Student: What is the target?

Tutor: The PanD regulatory factor from Erwiniaceae, possibly just one domain of it.

Student: We are pairing it with a nanobody.

Target: MKLTIIRLQQFSLQDHSDLQKIWPQADTHALERQLDGQHQLYAALFNERLLAAVQVVITGNEGRLSQLMVREVTRRRGVGLYLLEDTLAQNPHITRWQVANDADDSAEAIAAFMQAAGFQFDAELQHYIHQQSK

Starting nanobody: EVQLQASGGGLVQAGGSLRLSCAASGSVDLIFAMAWYRQSPGKERELVAKSVFRRTIYADSVKGRFTISNDAAKNTVDLQMNSLKPEDTAVYYCNAEDLLDEDDIDDTGEVWGQGTQVTVSS

A model of the two together, with the target as the first chain:
Amino acid sequence: MKLTIIRLQQFSLQDHSDLQKIWPQADTHALERQLDGQHQLYAALFNERLLAAVQVVITGNEGRLSQLMVREVTRRRGVGLYLLEDTLAQNPHITRWQVANDADDSAEAIAAFMQAAGFQFDAELQHYIHQQSK
Amino acid sequence: EVQLQASGGGLVQAGGSLRLSCAASGSVDLIFAMAWYRQSPGKERELVAKSVFRRTIYADSVKGRFTISNDAAKNTVDLQMNSLKPEDTAVYYCNAEDLLDEDDIDDTGEVWGQGTQVTVSS
């Protein structure tokens, strides 16, 4: 086991540095202070380094994912998919997930990633929504 | 720097089994993928099985017969080859990929082991 998905609540010095590489425009100290039971952060940890991260807002039985980013060096090796899948698995009571389209990454890559994770784009809502079983 | 040592090849009759082993040494902490490739005479090297992060990938021709497994504590990856066929005859090569941490994890590297001959007689 070399890659794990963890929920971060307090950041080490290394975490601050890695998160700054993931989100160059972020104030990581402000981000750390904002985290609570509703505002959560999940990151992909490999050999004590963060390779990817995603922010989560949980309201009741719904979750909204935003700011999903994988460090360039490890893109296309499944880190982002694993991050998303395991974040969902760590929150088994959440019945509906949305992913806001807030990146200017290639639309094809974003769509493929969301589809592999079981999301469908809802054109009326302009969000990706996890397909419910039924 | 990573070095790979492959072992376990040999001669076996069709229907038999072999287990190949690949041990990584050196700067192994940043290895994120290990794989087995093979090359028959006159053909290009092809992927047989790969372990990348927490996923495994198999060539169609070996699915159900070959199993890749790793032991993170020993930094080894093994290939269990069952129900061997003459067409599995090849030189088998171990491969590893790692993150290069010289300049803040901004690149990846790849290293190859020496080949080990597997010969399956009919």
């Amino acid at each position: 086991m070399k890659l794990t998905i963890i929920r971060l609540q307090q950041f080490s010095l290394q975490d601050h540095s890695d998160l700054q590489k993931i989100w160059p425009q972020a104030d990581t100290h402000a981000l750390e202070r904002q985290l609570d039971g509703q505002h959560q952060l999940y990151a992909a940890l490999f050999n004590e380094r963060l390779l990817a991260a995603v922010q989560v807002v949980i309201t009741g039985n719904e979750g909204r994912l935003s700011q999903l980013m994988v460090r360039e060096v490890t893109r296309r090796r499944g880190v982002g998919l694993y991050l998303l899948e395991d974040t969902l698995a760590q929150n088994p009571h959440i019945t509906r997930w949305q992913v806001a389209n807030d990146a200017d990454d290639s639309a094809e890559a974003i769509a493929a990633f969301m589809q592999a994770a079981g999301f469908q784009f809802d054109a009326e809502l302009q969000h990706y929504i996890h397909q419910q079983s039924k | 720097e990573v070095q790979l040592q492959a072992s376990g090849g040999g001669l076996v009759q069709a229907g038999g089994s072999l287990r190949l082993s690949c041990a990584a040494s050196g700067s192994v902490d940043l290895i994120f993928a290990m794989a087995w490739y093979r090359q028959s005479p006159g053909k290009e090297r092809e992927l047989v099985a790969k372990s990348v992060f927490r996923r495994t990938i198999y060539a169609d021709s070996v699915k159900g017969r070959f199993t890749i497994s790793n032991d993170a504590a020993k930094n080894t990856v093994d290939l269990q080859m069952n129900s061997l066929k003459p067409e599995d005859t090849a030189v088998y090569y171990c491969n590893a990929e790692d993150l290069l941490d010289e300049d803040d994890i901004d690149d990846t590297g790849e290293v190859w082991g020496q080949g080990t001959q597997v010969t399956v007689s009919s």

Where is the site?

Tutor: It spans strands, loops and helices, with the target's hydrophobic Leu3, Phe46 and Leu51 and basic Lys21, Arg49, Arg71 and Arg77. Numbering is sequential along each chain, not an antibody scheme. All structures and binding effects here are predicted from modelled interfaces, not measured.

Student: The binder's CDR2 Arg55 grazes the target's Arg77 and Gly78. How would binding shift with R55H?

Tutor: It would probably not shift. His55 makes no lasting contact, suggesting this position contributes little here. The starting design remains the parent.

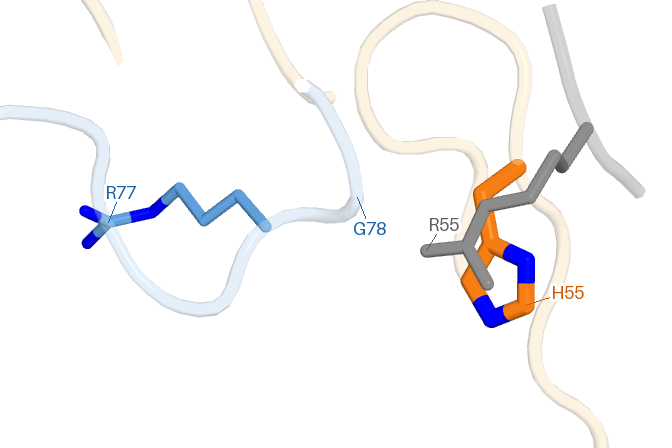
R55H beside the target's Arg77 and Gly78, with old side chains gray, new ones orange and target residues blue. In every panel, a dashed line is a polar contact in that particular model; a bond that most other predictions lack is treated as absent in the text.

Student: In CDR3, Asp104 forms salt bridges with the target's Lys21 and Arg71, while Thr108 brushes its Val73 and Arg77. Is D104L/T108L worth pursuing?

Tutor: No, predicted binding is far worse, with no reliable pose. Removing an acid from a basic patch may be costly, but neither change is tested alone.

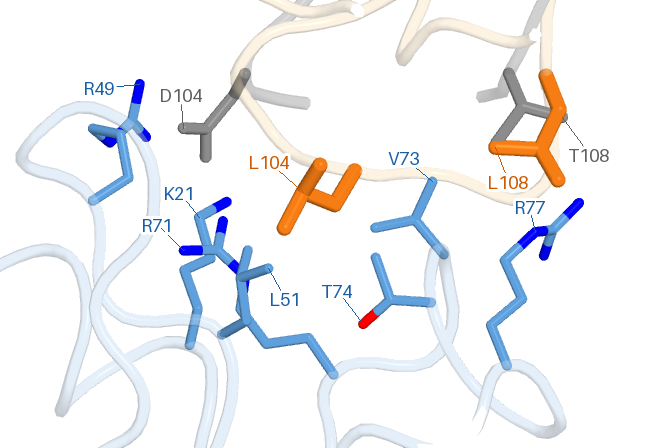
D104L/T108L overlaid on the parent's pose, near the target's Lys21, Arg71, Val73 and Arg77.

Student: CDR1's Phe32 packs against the target's Phe46 and Arg77. Is F32E harmful or helpful?

Tutor: Very harmful in the prediction, which finds no convincing arrangement. Glutamate could pair with arginine, but probably cannot replace a ring's packing against Phe46.

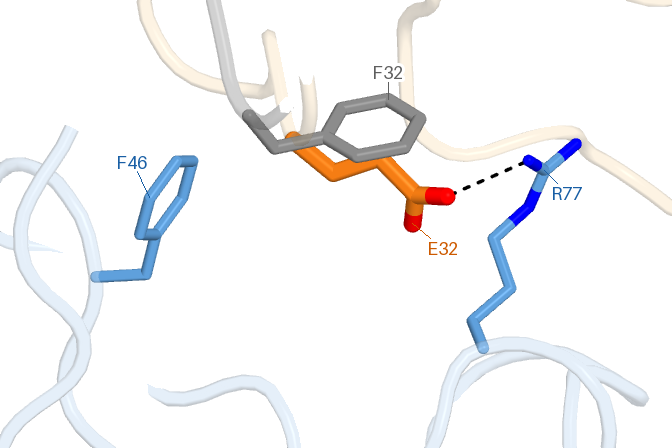
F32E with the target's Phe46 and Arg77.

Student: CDR2's Arg54 hydrogen-bonds to the target's Leu3 backbone and Tyr82, and rests against that tyrosine. Would F32E/R54V be worth keeping?

Tutor: No, predicted binding falls sharply, and the pose is uncertain. F32E does that alone, so we learn little about valine.

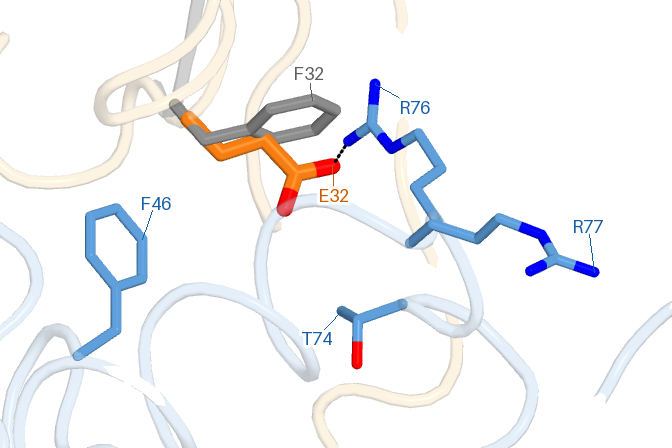
F32E from F32E/R54V, with the target's Phe46, Thr74, Arg76 and Arg77.

Student: In CDR3, Leu99 touches the target's Phe46, and Asp101 forms a salt bridge with its Arg49. How would binding shift with L99Y/D101N?

Tutor: Probably very little, so the parent stays. Tyr99 still meets Phe46 and hydrogen-bonds to the target's Thr74, while Asn101 loses the bridge. The binder's Ile105 also reaches the target's Leu51. Gains and losses may cancel.

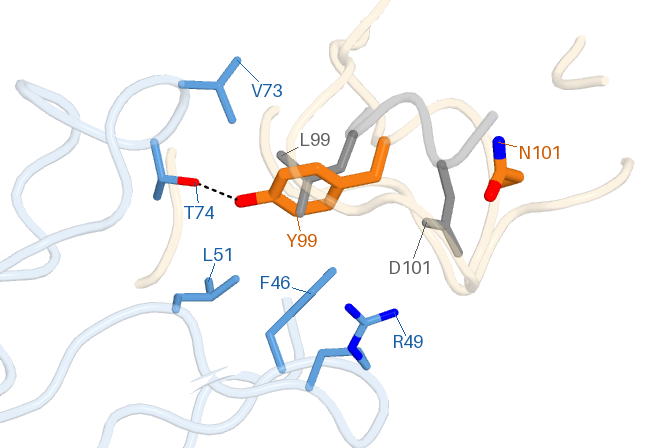
L99Y/D101N with the target's Phe46, Arg49 and Thr74.

Student: CDR1's Ile31 only skims the target's Phe46. Is I31W worth pursuing?

Tutor: No, it is predicted to bind much worse, without a dependable pose. So slight a contact doesn't explain that; tryptophan may crowd the interface or reshape the loop.

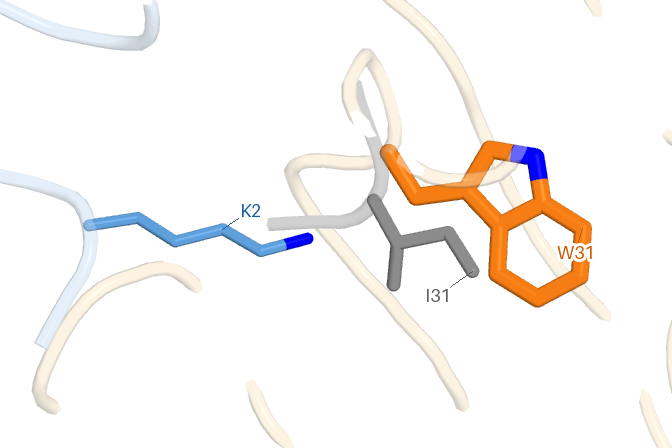
I31W near the target's Lys2.

Student: Take Arg54 again, bonded to the target's Leu3 and Tyr82, and CDR3's Asp107, which grazes its Val73. Is R54M/D107E harmful or helpful?

Tutor: Helpful, by prediction, and it becomes the parent. Met54 trades hydrogen bonds for packing on Leu3 and Tyr82, and the binder's Ile31 now meets the target's Met1. Glu107 still only grazes Val73. A flexible nonpolar chain plausibly suits that hydrophobic surface, though the changes aren't separated.

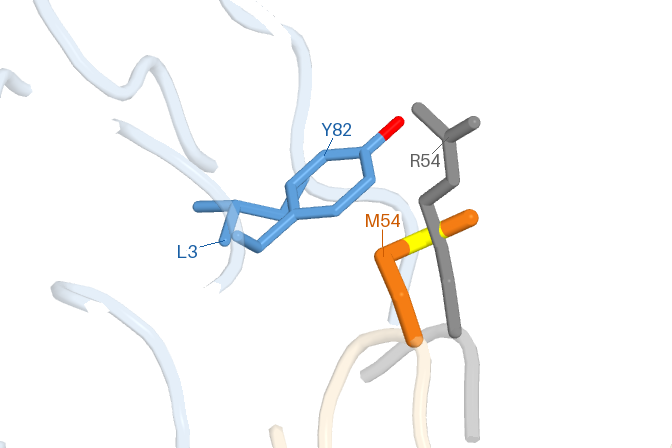
R54M with the target's Leu3 and Tyr82.

Student: The binder's Phe32 still lies against the target's Phe46 and Arg77. Would F32D be worth keeping?

Tutor: No, computed binding drops steeply, and no trustworthy pose emerges. As with glutamate, a charged group seems a poor substitute for the ring.

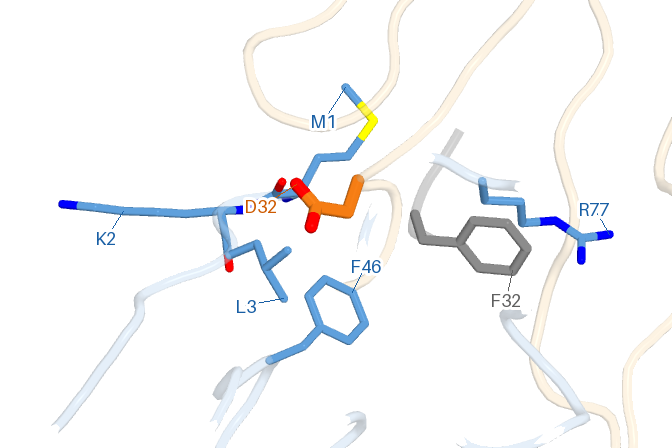
F32D overlaid on the parent's pose, near the target's Phe46 and Arg77.

Student: CDR2's Phe53 nestles among the target's Leu3, Phe46, Leu51, Arg77 and Val79, while CDR3's Asp103 brushes its Arg49. How would binding shift with F53R/D103Y?

Tutor: It would likely weaken greatly; the complex has no clear arrangement. I suspect arginine, which would bring positive charge into a largely hydrophobic pocket beside Arg77, but this pair cannot establish that.

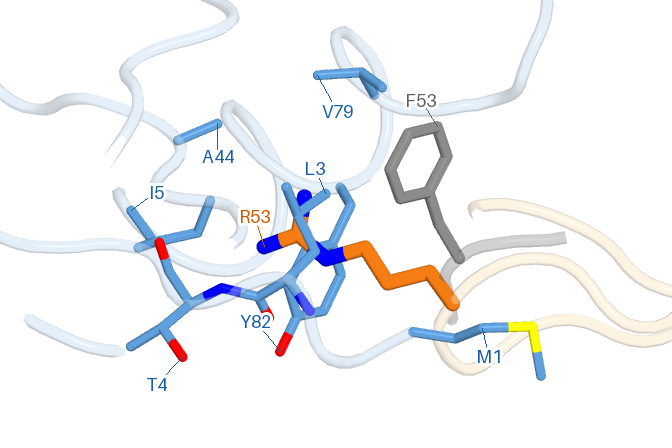
F53R from F53R/D103Y, overlaid on the parent's pose, near the target's Leu3, Val79 and Tyr82.

Student: In this parent's CDR3, Ile105 packs against the target's Arg49 and Arg71, and Thr108 against its Val73. Is I105L/T108I worth pursuing?

Tutor: Yes, it is predicted to bind better, and is the new parent. Leu105 keeps only Arg49, and Ile108 stays on Val73. The binder's Leu99 leaves Val73 and gains the target's Leu51 and Thr74. Isoleucine may suit valine better than polar threonine does, or the loop may settle better; either change could be responsible.

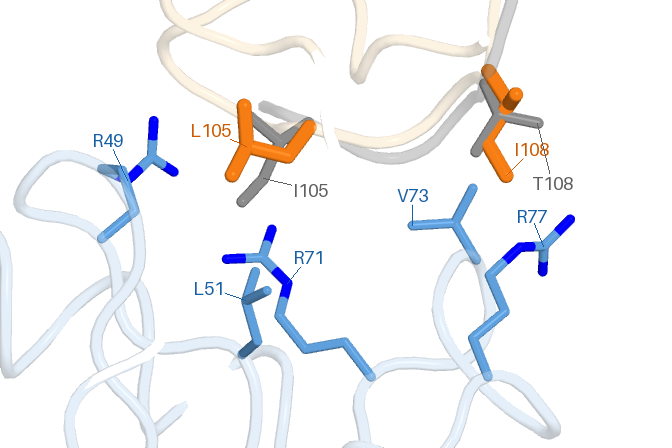
I105L/T108I with the target's Arg49, Leu51, Arg71 and Val73.

Student: The binder's Ile31 now rests on the target's Met1, and Glu107 skims its Val73. Is I31R/E107M harmful or helpful?

Tutor: Predicted to be very harmful, leaving the pose unresolved. Given the tryptophan result, position 31 may tolerate large side chains poorly, although Met107 could contribute.

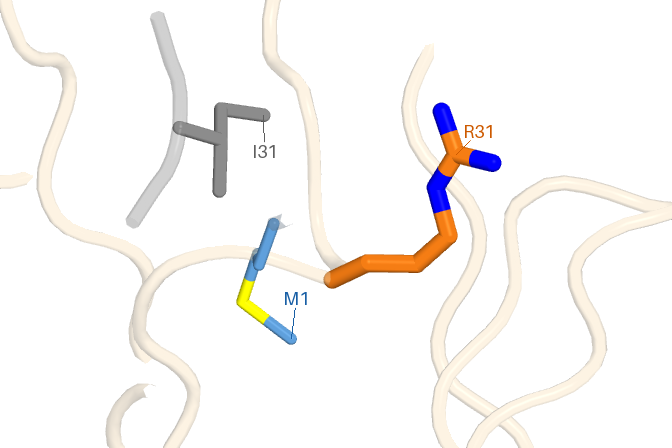
I31R from I31R/E107M, overlaid on the parent's pose, near the target's Met1.

Student: The binder's Phe32 contacts the target's Phe46 and Arg77, and Asp104 now makes a backbone hydrogen bond with its Arg71. Would F32Y/D104K be worth keeping?

Tutor: No, predicted binding declines greatly. Tyr32 preserves the packing and adds a hydrogen bond to Arg77, and Lys104 retains the backbone bond. However, the binder's Asp106 loses its salt bridge to Arg71, and Leu99 slips off the target's Leu51. Lysine facing a basic patch is the likelier cause, though not isolated.

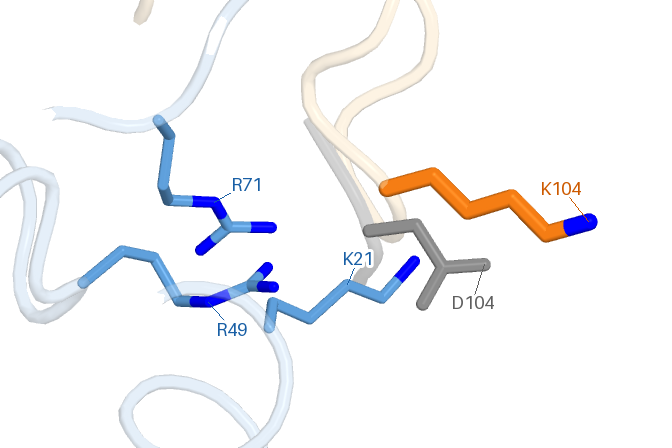
D104K from F32Y/D104K, with the target's Lys21, Arg49 and Arg71.

Student: The binder's Arg55 now leans on the target's Arg77, and Leu99 on its Phe46, Leu51 and Thr74. How would binding shift with R55N/L99V?

Tutor: It would likely weaken a great deal. Asn55 just brushes the target, Val99 makes no steady contact, and the binder's Asp106 loses its bridges to the target's Lys21 and Arg71. Since earlier variants tolerate His55 and Tyr99, valine may simply be too short.

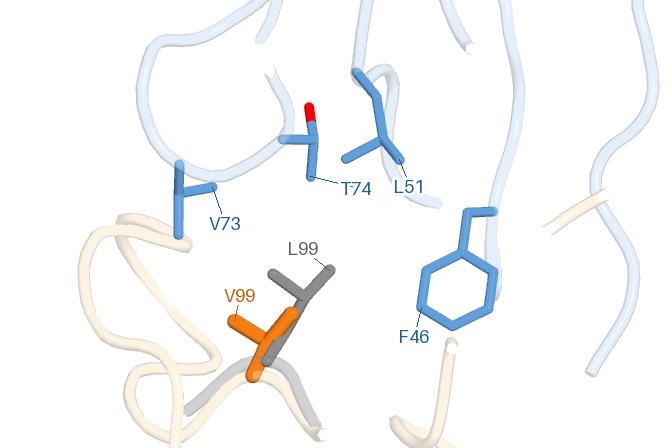
L99V from R55N/L99V, with the target's Phe46, Leu51, Val73 and Thr74.

Student: The binder's Met54 packs on the target's Leu3 and Tyr82, and Asp106 pairs with its Lys21 and Arg71. Is M54I/D106L worth pursuing?

Tutor: No, modelled binding is far worse. Ile54 keeps only Tyr82, and Leu106 touches Arg71 but cannot form salt bridges. Neighboring CDR3 residues lose contacts too. Shorter reach at 54 and lost charge at 106 may both matter.

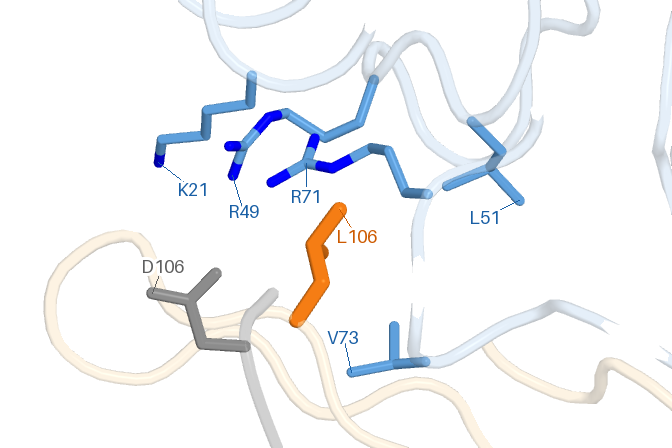
D106L from M54I/D106L, with the target's Lys21, Arg49 and Arg71.

Student: The binder's Asp103 has no steady target contact in this parent. Is D103Y alone harmful or helpful?

Tutor: Helpful, according to the prediction, so it is carried forward. Tyr103 makes no steady contact either, leaving the gain unexplained. It does strengthen the suspicion that F53R caused the earlier pair's decline.

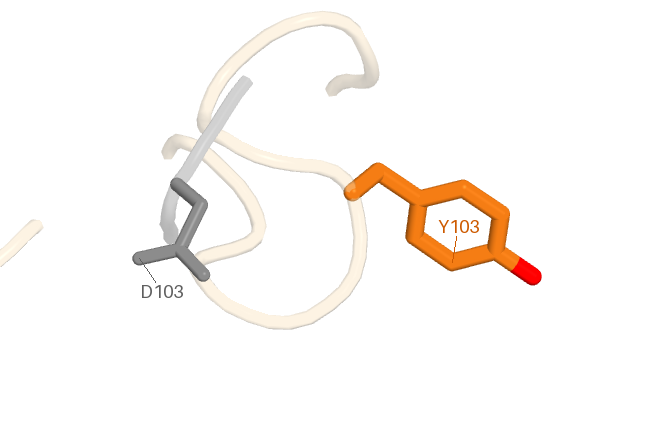
D103Y with the old binder overlaid on the new pose, and no target residue close enough to draw.

Student: Which design is best overall?

Tutor: The one carrying R54M/D103Y/I105L/D107E/T108I. Its predicted binding is far better than the start's, with moderate confidence in the interface.

Final nanobody: EVQLQASGGGLVQAGGSLRLSCAASGSVDLIFAMAWYRQSPGKERELVAKSVFMRTIYADSVKGRFTISNDAAKNTVDLQMNSLKPEDTAVYYCNAEDLLDEYDLDEIGEVWGQGTQVTVSS

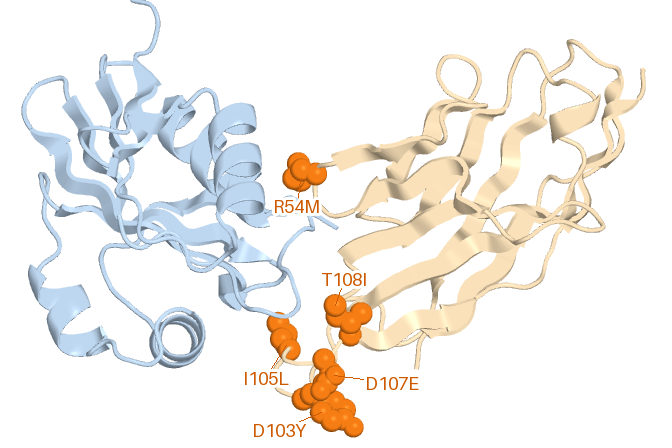
The final complex, with the target pale blue, the binder pale orange and changed side chains as orange spheres.

Student: What does this target want from a binder?

Tutor: The predictions favor hydrophobic packing alongside acidic partners for its basic residues. The binder's Phe32 and Phe53 supply rings around the target's Phe46 and Arg77, Met54 covers its Leu3 and Tyr82, and position 99 seems to need at least leucine's reach. Binder Leu105 and Ile108 add nonpolar contact with the target's Arg49 and Val73.

Among the binder's acids, Glu97 pairs with the target's Arg77, Asp104 with Lys21 and Arg49, and Asp106 with Lys21 and Arg71. Asp101, also paired with Arg49, appears more replaceable.

The predictions disfavor acids at binder position 32 and tryptophan at 31. Less certainly, because these changes come in pairs, they argue against arginine at 31 or 53, shortening 99, and removing the negative charge at 104 or 106.